The target is elongation factor 1-beta from Candidatus Bathyarchaeota archaeon.

Target sequence: MKERLVMVQLKIFPENNEVNLEKLKRDITSVLPQTMNIKKIVEEDLAYGYKVLKAFITMPEETEGGTTKLEEIISSVSGVTQVDVELVWRYEF

Starting minibinder: SRKIRELRRRARGLMPESDADAIADDVERLGLSPEEAAEALAEAALDHVYDQMRERGLSRRVSERDKETIYDIYLDDIRAALAQ

This is the structural model for those sequences.
């Protein structure tokens, strides 16, 4: 039986407006375990020169620790100061 | 056709079966192109995401930009699936 997936929508806050966002996206991609897959990362302007990342990541619904595990993994990336989980929904594709 | 059967199967993974079947029937009846079919499915999948969020009282927290991004995610996945 294939695992059921959820989509997790996250907002990821860089430390400051000097963080290289393309490198940050690559670093986030590289730290995720094989069961967690990025479907899309987009940039959002919050203030002059400061952008956050909005990420849409699938993971198994039964992931131990739920979204907290994902938050911890992304928060460990250099240049990330905060991670907020905004929404979670079933993604059965 | 074989493409309609595959489309119906994939759609049933994205939304309730009755909604998936209705869209597949419309695609066949109206002769929609693969691109038109993918767009219709992505719109329906997005609607189903809203239904899940509405059930949880969260639908007002999805911005228009987020809706566009979610639509694009589904559209990309559907296009890839139909291209096989």
């Amino acid at each position: 039986m294939k695992e059921r997936l959820v989509m997790v929508q996250l907002k990821i806050f860089p430390e400051n407006n000097e963080v290289n966002l393309e490198k940050l996206k690559r670093d986030i991609t590289s730290v995720l375990p094989q069961t967690m897959n990025i479907k899309k990362i987009v940039e959002e302007d919050l203030a002059y020169g400061y952008k956050v990342l909005k990420a849409f990541i699938t993971m198994p619904e039964e992931t131990e620790g739920g979204t907290t595990k994902l938050e911890e993994i992304i928060s460990s990336v250099s240049g990330v100061t905060q991670v907020d989980v905004e929404l979670v929904w079933r993604y059965e594709f | 056709s074989r493409k309609i059967r595959e489309l119906r199967r994939r759609a049933r993974g994205l939304m309730p079966e009755s909604d998936a079947d209705a869209i597949a029937d419309d695609v066949e009846r109206l002769g929609l192109s693969p691109e038109e079919a993918a767009e219709a499915l992505a719109e329906a999948a997005l609607d189903h995401v809203y239904d899940q969020m509405r059930e949880r009282g969260l639908s007002r927290r999805v911005s228009e930009r987020d809706k566009e991004t979610i639509y694009d995610i589904y559209l990309d996945d559907i296009r890839a699936a139909l291209a096989q």

All structures and binding effects here are computed, and only experiments could confirm them.

## Variant 1: Q52R and R56K

In the starting design, our first baseline, Q52 on helix 3 grazes target W89 and R90, while binder R56 hydrogen-bonds to the backbone of target V88. Which way would binding move with Q52R and R56K?

Result: Probably nowhere; the prediction stays flat. Neither new residue holds a contact, suggesting that the hydrogen bond is dispensable here.

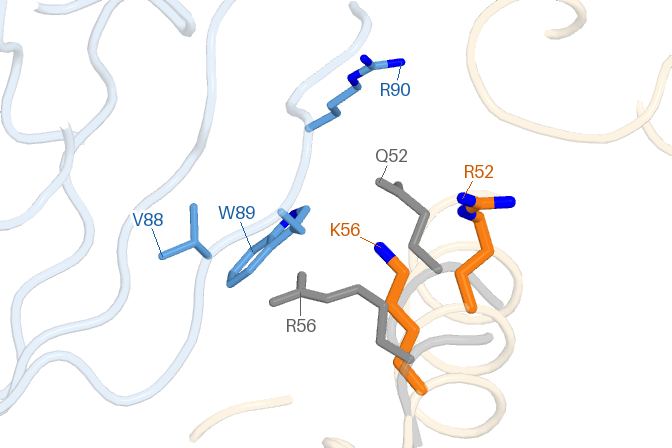
Q52R and R56K, with old side chains gray, new ones orange, and target V88, W89 and R90 blue. Each close-up shows one of several predicted models, with close polar atoms joined by dashes; the description keeps to bonds found in a majority of the models.

## Variant 2: I73L and I78F

On binder helix 4, I73 rests against target K39, K40 and F56, and I78 against target F93. Is binding lost with I73L and I78F?

Result: No, predicted binding is preserved. Both keep their partners, and L73 also reaches target M7. These hydrophobic replacements seem to do much the same job.

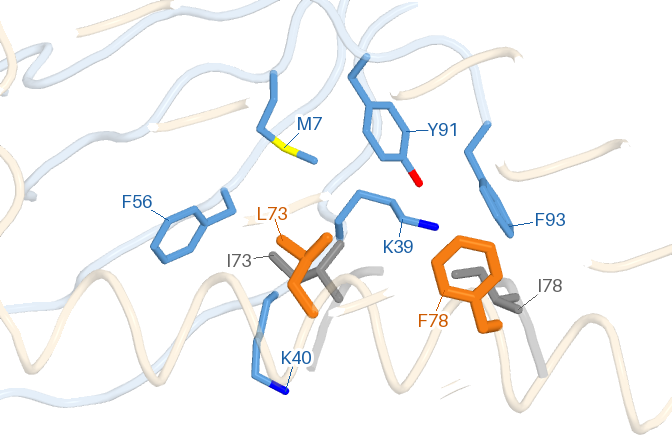
I73L and I78F with target M7, K39, K40, F56, Y91 and F93.

## Variant 3: D77A and A81S

Binder D77, on helix 4, forms a salt bridge with target K39 and a hydrogen bond with target Y91. Like binder A81, it also touches target F93. Is binding preserved, improved or reduced by D77A and A81S?

Result: Preserved, in the model. A77 keeps only target F93, and S81 loses touch. Exposed polar contacts may earn little because water competes for them.

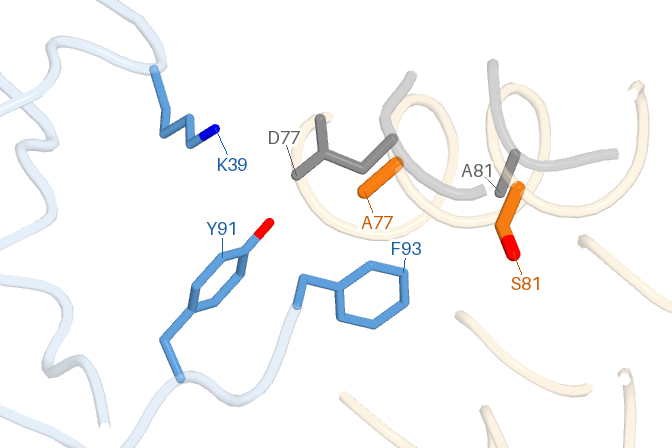
D77A and A81S with target K39, Y91 and F93.

## Variant 4: A24L and M53F

Binder A24, on helix 2, has no regular target partner, while M53 on helix 3 lies against target L87 and W89. What are A24L and M53F likely to do to binding?

Result: They are predicted to enhance it, and both join the baseline. L24 stays off the target, and F53 keeps the methionine's partners. A rigid ring may fit that hydrophobic patch better, or L24 may steady the binder's fold.

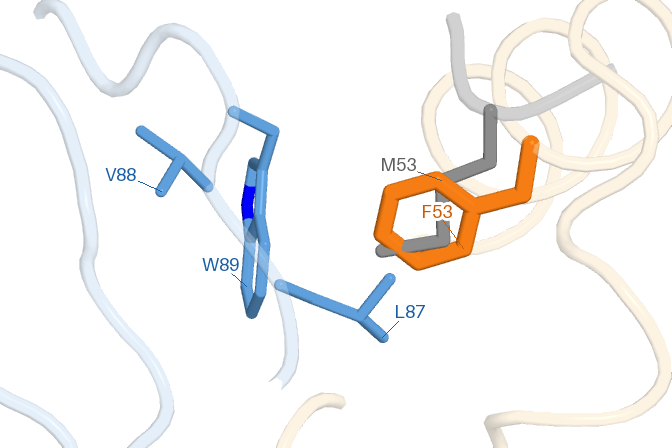
M53F with target L87, V88 and W89.

## Variant 5: R10E and D76E

Binder R10, on helix 1, leans on target F93, and D76 on helix 4 forms a salt bridge with target K40. Is it true that R10E and D76E would impair recognition?

Result: True, modelled recognition suffers. E76 keeps the bridge, while E10 trades target F93 for a salt bridge with target K2, possibly a poor exchange.

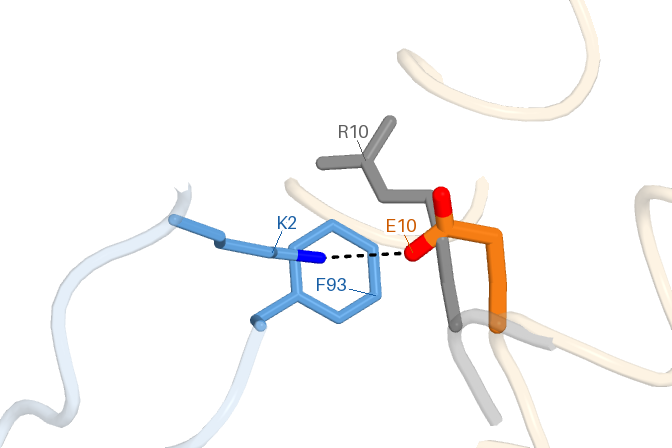
R10E with target K2 and F93.

## Variant 6: R10W and G13H

On binder helix 1, R10 touches target F93 and G13 brushes target E92. What happens when the binder carries R10W and G13H?

Result: Predicted binding deteriorates. W10 finds no lasting partner, H13 only skims target E92 and F93, and binder A81 loses F93 too. Less cover for that ring is a plausible cause.

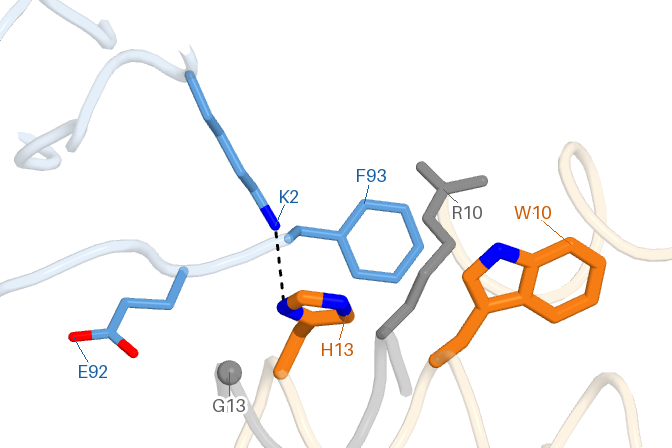
R10W and G13H with target K2, E92 and F93.

## Variant 7: R65W and I73V

On binder helix 4, R65 just reaches target E43, while I73 now meets target K39, K40, F56 and Y91. Where would R65W and I73V take binding?

Result: Downward, the model predicts. W65 makes no consistent contact, and V73 loses target Y91. Valine may be too short for this spot, though the tryptophan could also contribute.

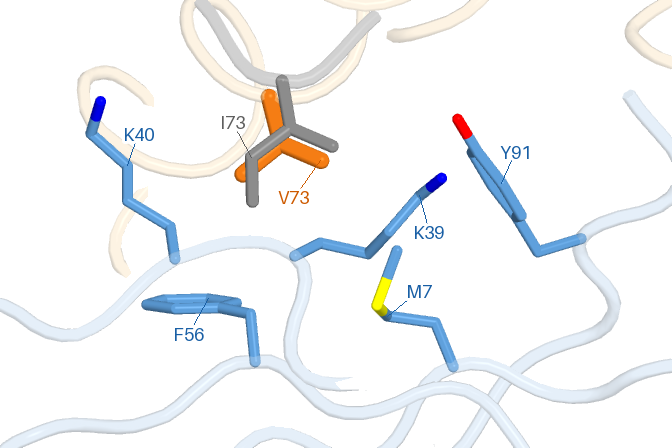
I73V with target M7, K39, K40, F56 and Y91.

## Variant 8: V49N and D77T

Binder V49, on helix 3, sits against target W89, and D77 engages target K39, Y91 and F93. Do V49N and D77T cost any binding?

Result: No, it is expected to hold. N49 still meets target W89, and T77 keeps only the hydrogen bond to target Y91. Several contacts with target F93 vanish, perhaps offset by its new backbone hydrogen bond with binder G13 and a salt bridge from binder R10 to target E92.

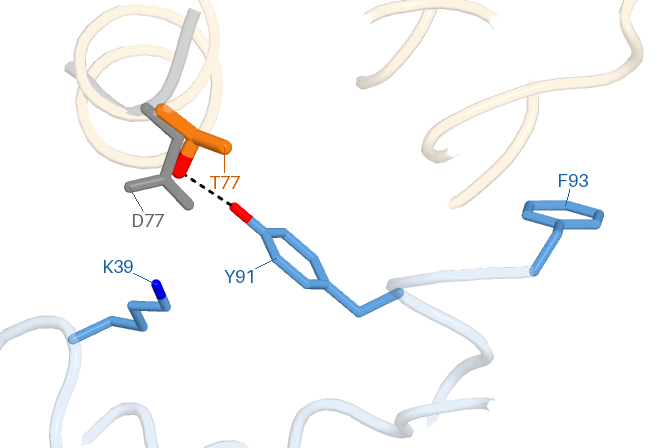
D77T with target K39, Y91 and F93.

## Variant 9: L14F and Y74I

Binder L14, on helix 1, touches target F93. On helix 4, Y74 hydrogen-bonds to target W89 and rests on target Y91. Do L14F and Y74I preserve, improve or reduce binding?

Result: They reduce predicted binding. F14 keeps target F93 and I74 keeps target Y91, but the bond to W89 goes with the tyrosine's hydroxyl. That loss, or the bulk of F14, may explain the drop.

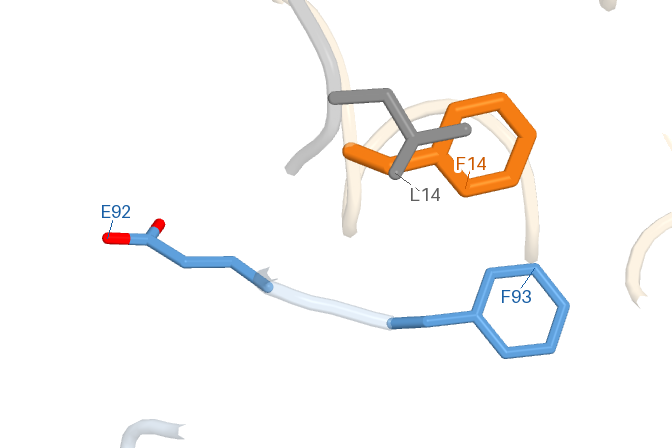
L14F with target E92 and F93.

## Variant 10: F53V and D77I

Binder F53 covers target L87 and W89, while D77 meets target K39, Y91 and F93. What should we expect from F53V and D77I?

Result: Little change in computed binding. V53 keeps only target L87, and I77 only target Y91. The binder shifts, bringing its G13 and P16 to target F93, which may compensate.

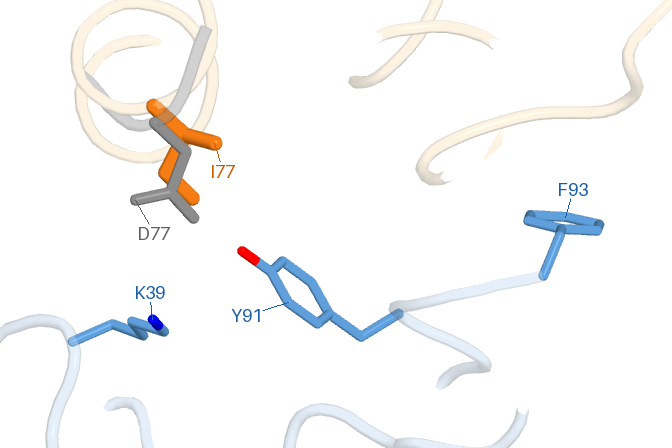
D77I with target K39, Y91 and F93.

## Variant 11: D66T and A81F

Binder D66, on helix 4, hydrogen-bonds to target Q9 and pairs with target K54, but sits near the target's similarly charged E86. Binder A81 touches target F93. Suppose we claim that D66T and A81F impair recognition. True?

Result: Not true; predicted recognition stays steady. T66 settles against target F56, and F81 keeps target F93. Relief from repulsion may balance the lost polar bonds.

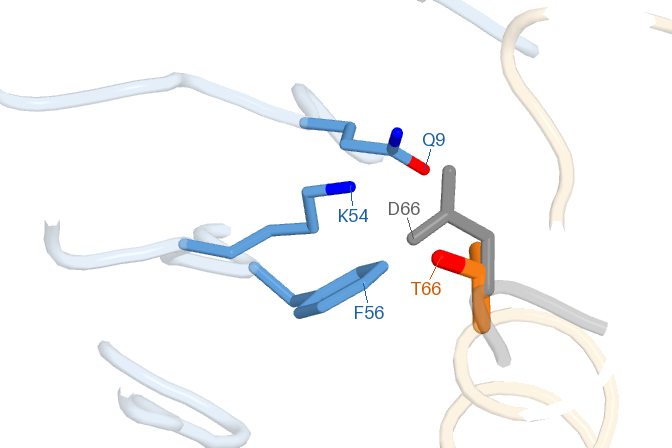
D66T with target Q9, K54 and F56.

## Variant 12: G13A and D77A

Binder G13 lightly contacts target E92, and D77 engages target K39, Y91 and F93. How does binding respond to G13A and D77A?

Result: It stays level in the model. A13 still only brushes target E92, and A77 retains just target F93. Again, the aspartate's polar bonds look optional.

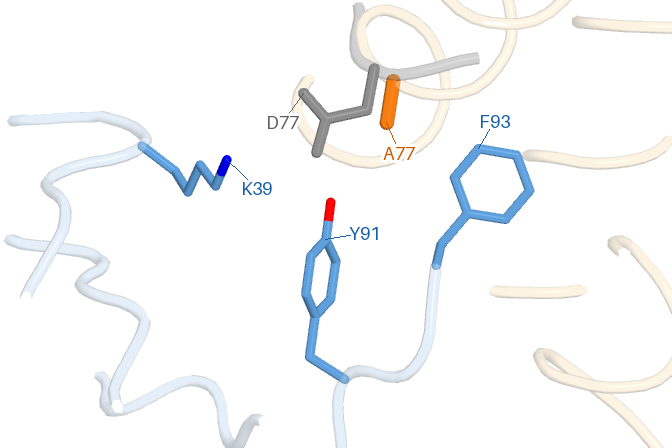
D77A with target K39, Y91 and F93.

## Variant 13: V49A and L58E

Binder V49 touches target W89, and L58, in the loop after helix 3, touches target L87. In which direction would V49A and L58E push binding?

Result: Probably neither; the prediction is flat. Both contacts survive, and glutamate's carbon stem may stand in for leucine.

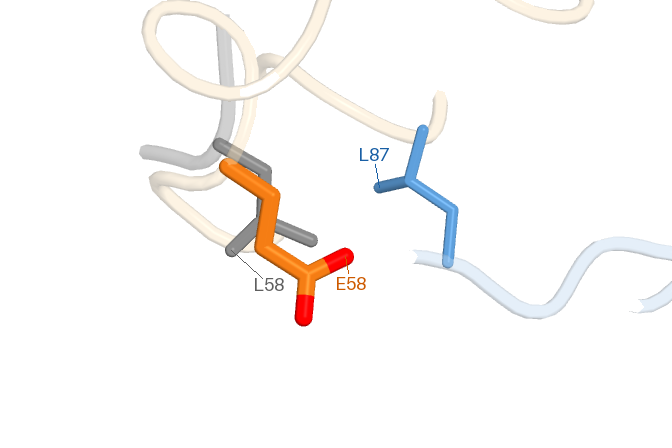
L58E with target L87.

## Variant 14: V49F and I70M

Binder V49 meets target W89, while I70 on helix 4 lies against target F56 and W89. Is binding lost with V49F and I70M?

Result: Yes, predicted binding declines. Both keep their partners, but the binder loses its hydrogen bonds to target V88 and W89, and its L58 leaves target L87. The larger ring and longer chain may crowd W89 and displace neighbors.

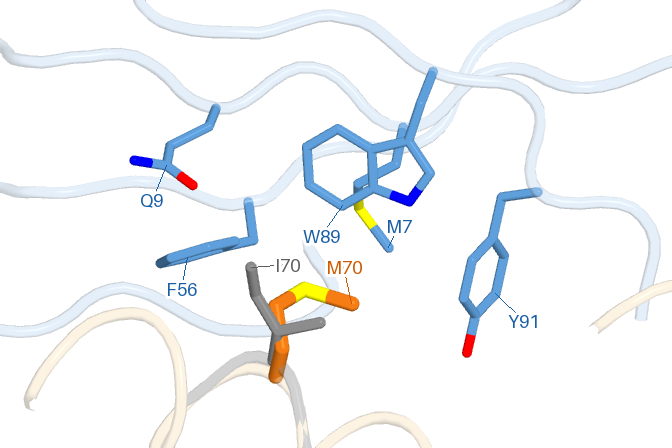
I70M with target M7, Q9, F56, W89 and Y91.

## Variant 15: S18N and L58E

Binder S18, on helix 2, makes no sustained target contact, and L58 rests on target L87. Is binding preserved, improved or reduced after S18N and L58E?

Result: Improved, by prediction, and both swaps enter the baseline. N18 stays off the target and E58 keeps target L87. Binder R61, in the same loop as E58, now touches L87 and hydrogen-bonds to the backbone of target E86. A better-seated loop may be the reason, but L58E brings no gain alongside V49A, so neither swap gets sole credit.

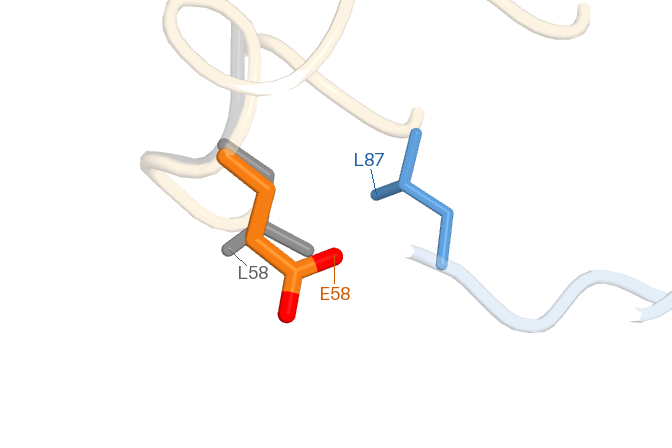
L58E with target L87.

## Variant 16: F53Y and I73L

Binder F53 lies on target L87 and W89, and I73 on target K39, K40, F56 and Y91. What are F53Y and I73L likely to do?

Result: They sharply diminish predicted binding. Y53 loses target W89, and L73 trades target K40 for M7. Binder R56 and R61 both lose their hydrogen bonds to the target backbone. Since I73L is tolerated in variant 2, suspicion falls on the added hydroxyl, though neither swap is tested alone.

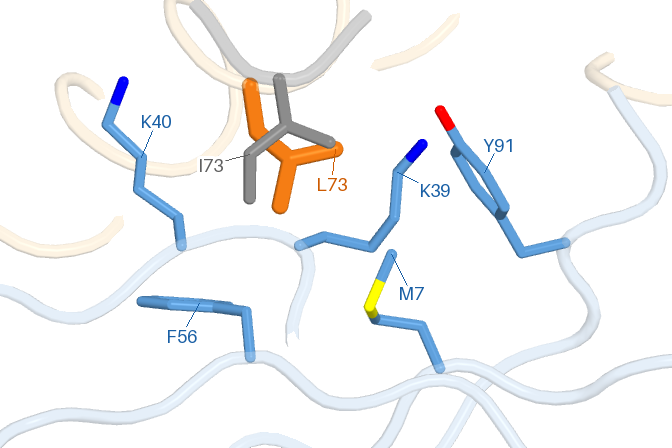
I73L with target M7, K39, K40, F56 and Y91.

## Variant 17: E58D and R61A

Binder E58 and R61 both touch target L87, and R61 also bonds to the backbone of target E86. True or false: E58D and R61A would impair recognition?

Result: True, according to the model. D58 scarcely reaches target L87, and A61 loses both contacts. These side chains are probably too short to anchor the loop.

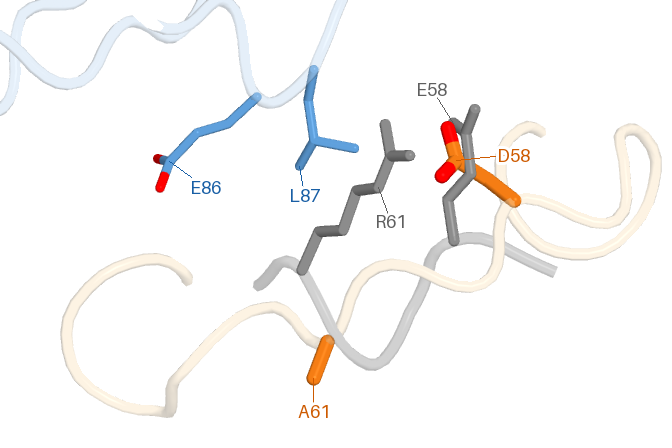
E58D and R61A with target E86 and L87.

## Variant 18: A11S and D77N

Binder A11, on helix 1, grazes target F93, and D77 meets target K39, Y91 and F93. What happens with A11S and D77N?

Result: Binding is expected to deteriorate. S11 still grazes target F93, while N77 keeps only the hydrogen bond to target Y91, and contacts elsewhere are both gained and lost. Other replacements of D77 are tolerated, so the contacts offer no clear explanation.

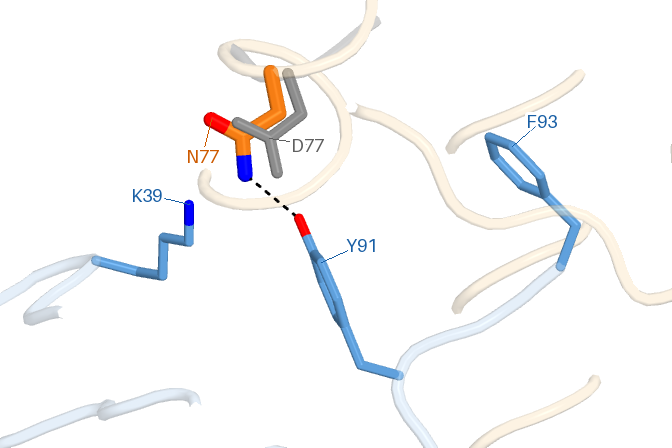
D77N with target K39, Y91 and F93.

## What this target wants

The best design carries A24L and M53F from variant 4, plus S18N and L58E from variant 15. It is predicted to bind far better than the start, with a confidently modelled interface.

Final sequence: SRKIRELRRRARGLMPENDADAILDDVERLGLSPEEAAEALAEAALDHVYDQFRERGESRRVSERDKETIYDIYLDDIRAALAQ

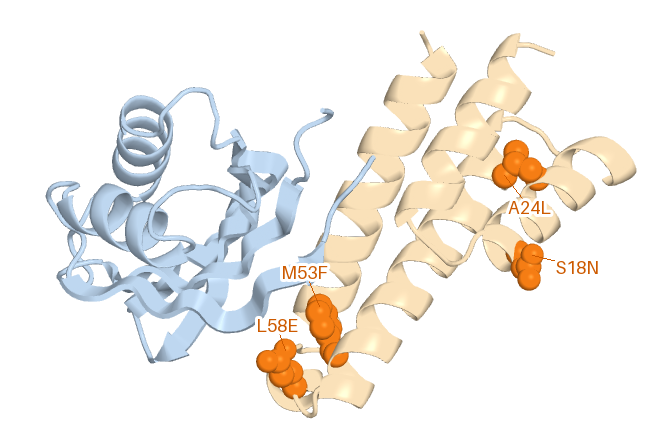
The final complex, with the target pale blue, the binder pale orange and the changed side chains as orange spheres.

The predictions favor hydrophobic cover for the target's F56, L87, W89, Y91 and F93. Around target L87 and W89, that means phenylalanine at binder position 53 and a compact residue at 49. Over target F56, it means aliphatic side chains such as binder I70 and I73. Target F93 is cradled by binder L14, I78, A81 and the long side chain of R10.

The favored polar contacts run from binder Y74 to target W89, and from binder R61 to the backbone of target E86, with binder E58 reaching target L87 nearby. The salt bridges at binder positions 66 and 77 appear negotiable.

Because every swap comes paired with another, the cautions are inferences. On the binder, the predictions argue most strongly against tyrosine at 53, and also against crowding at 49 and 70, shortening 73 or the loop residues 58 and 61, and giving up R10 or Y74.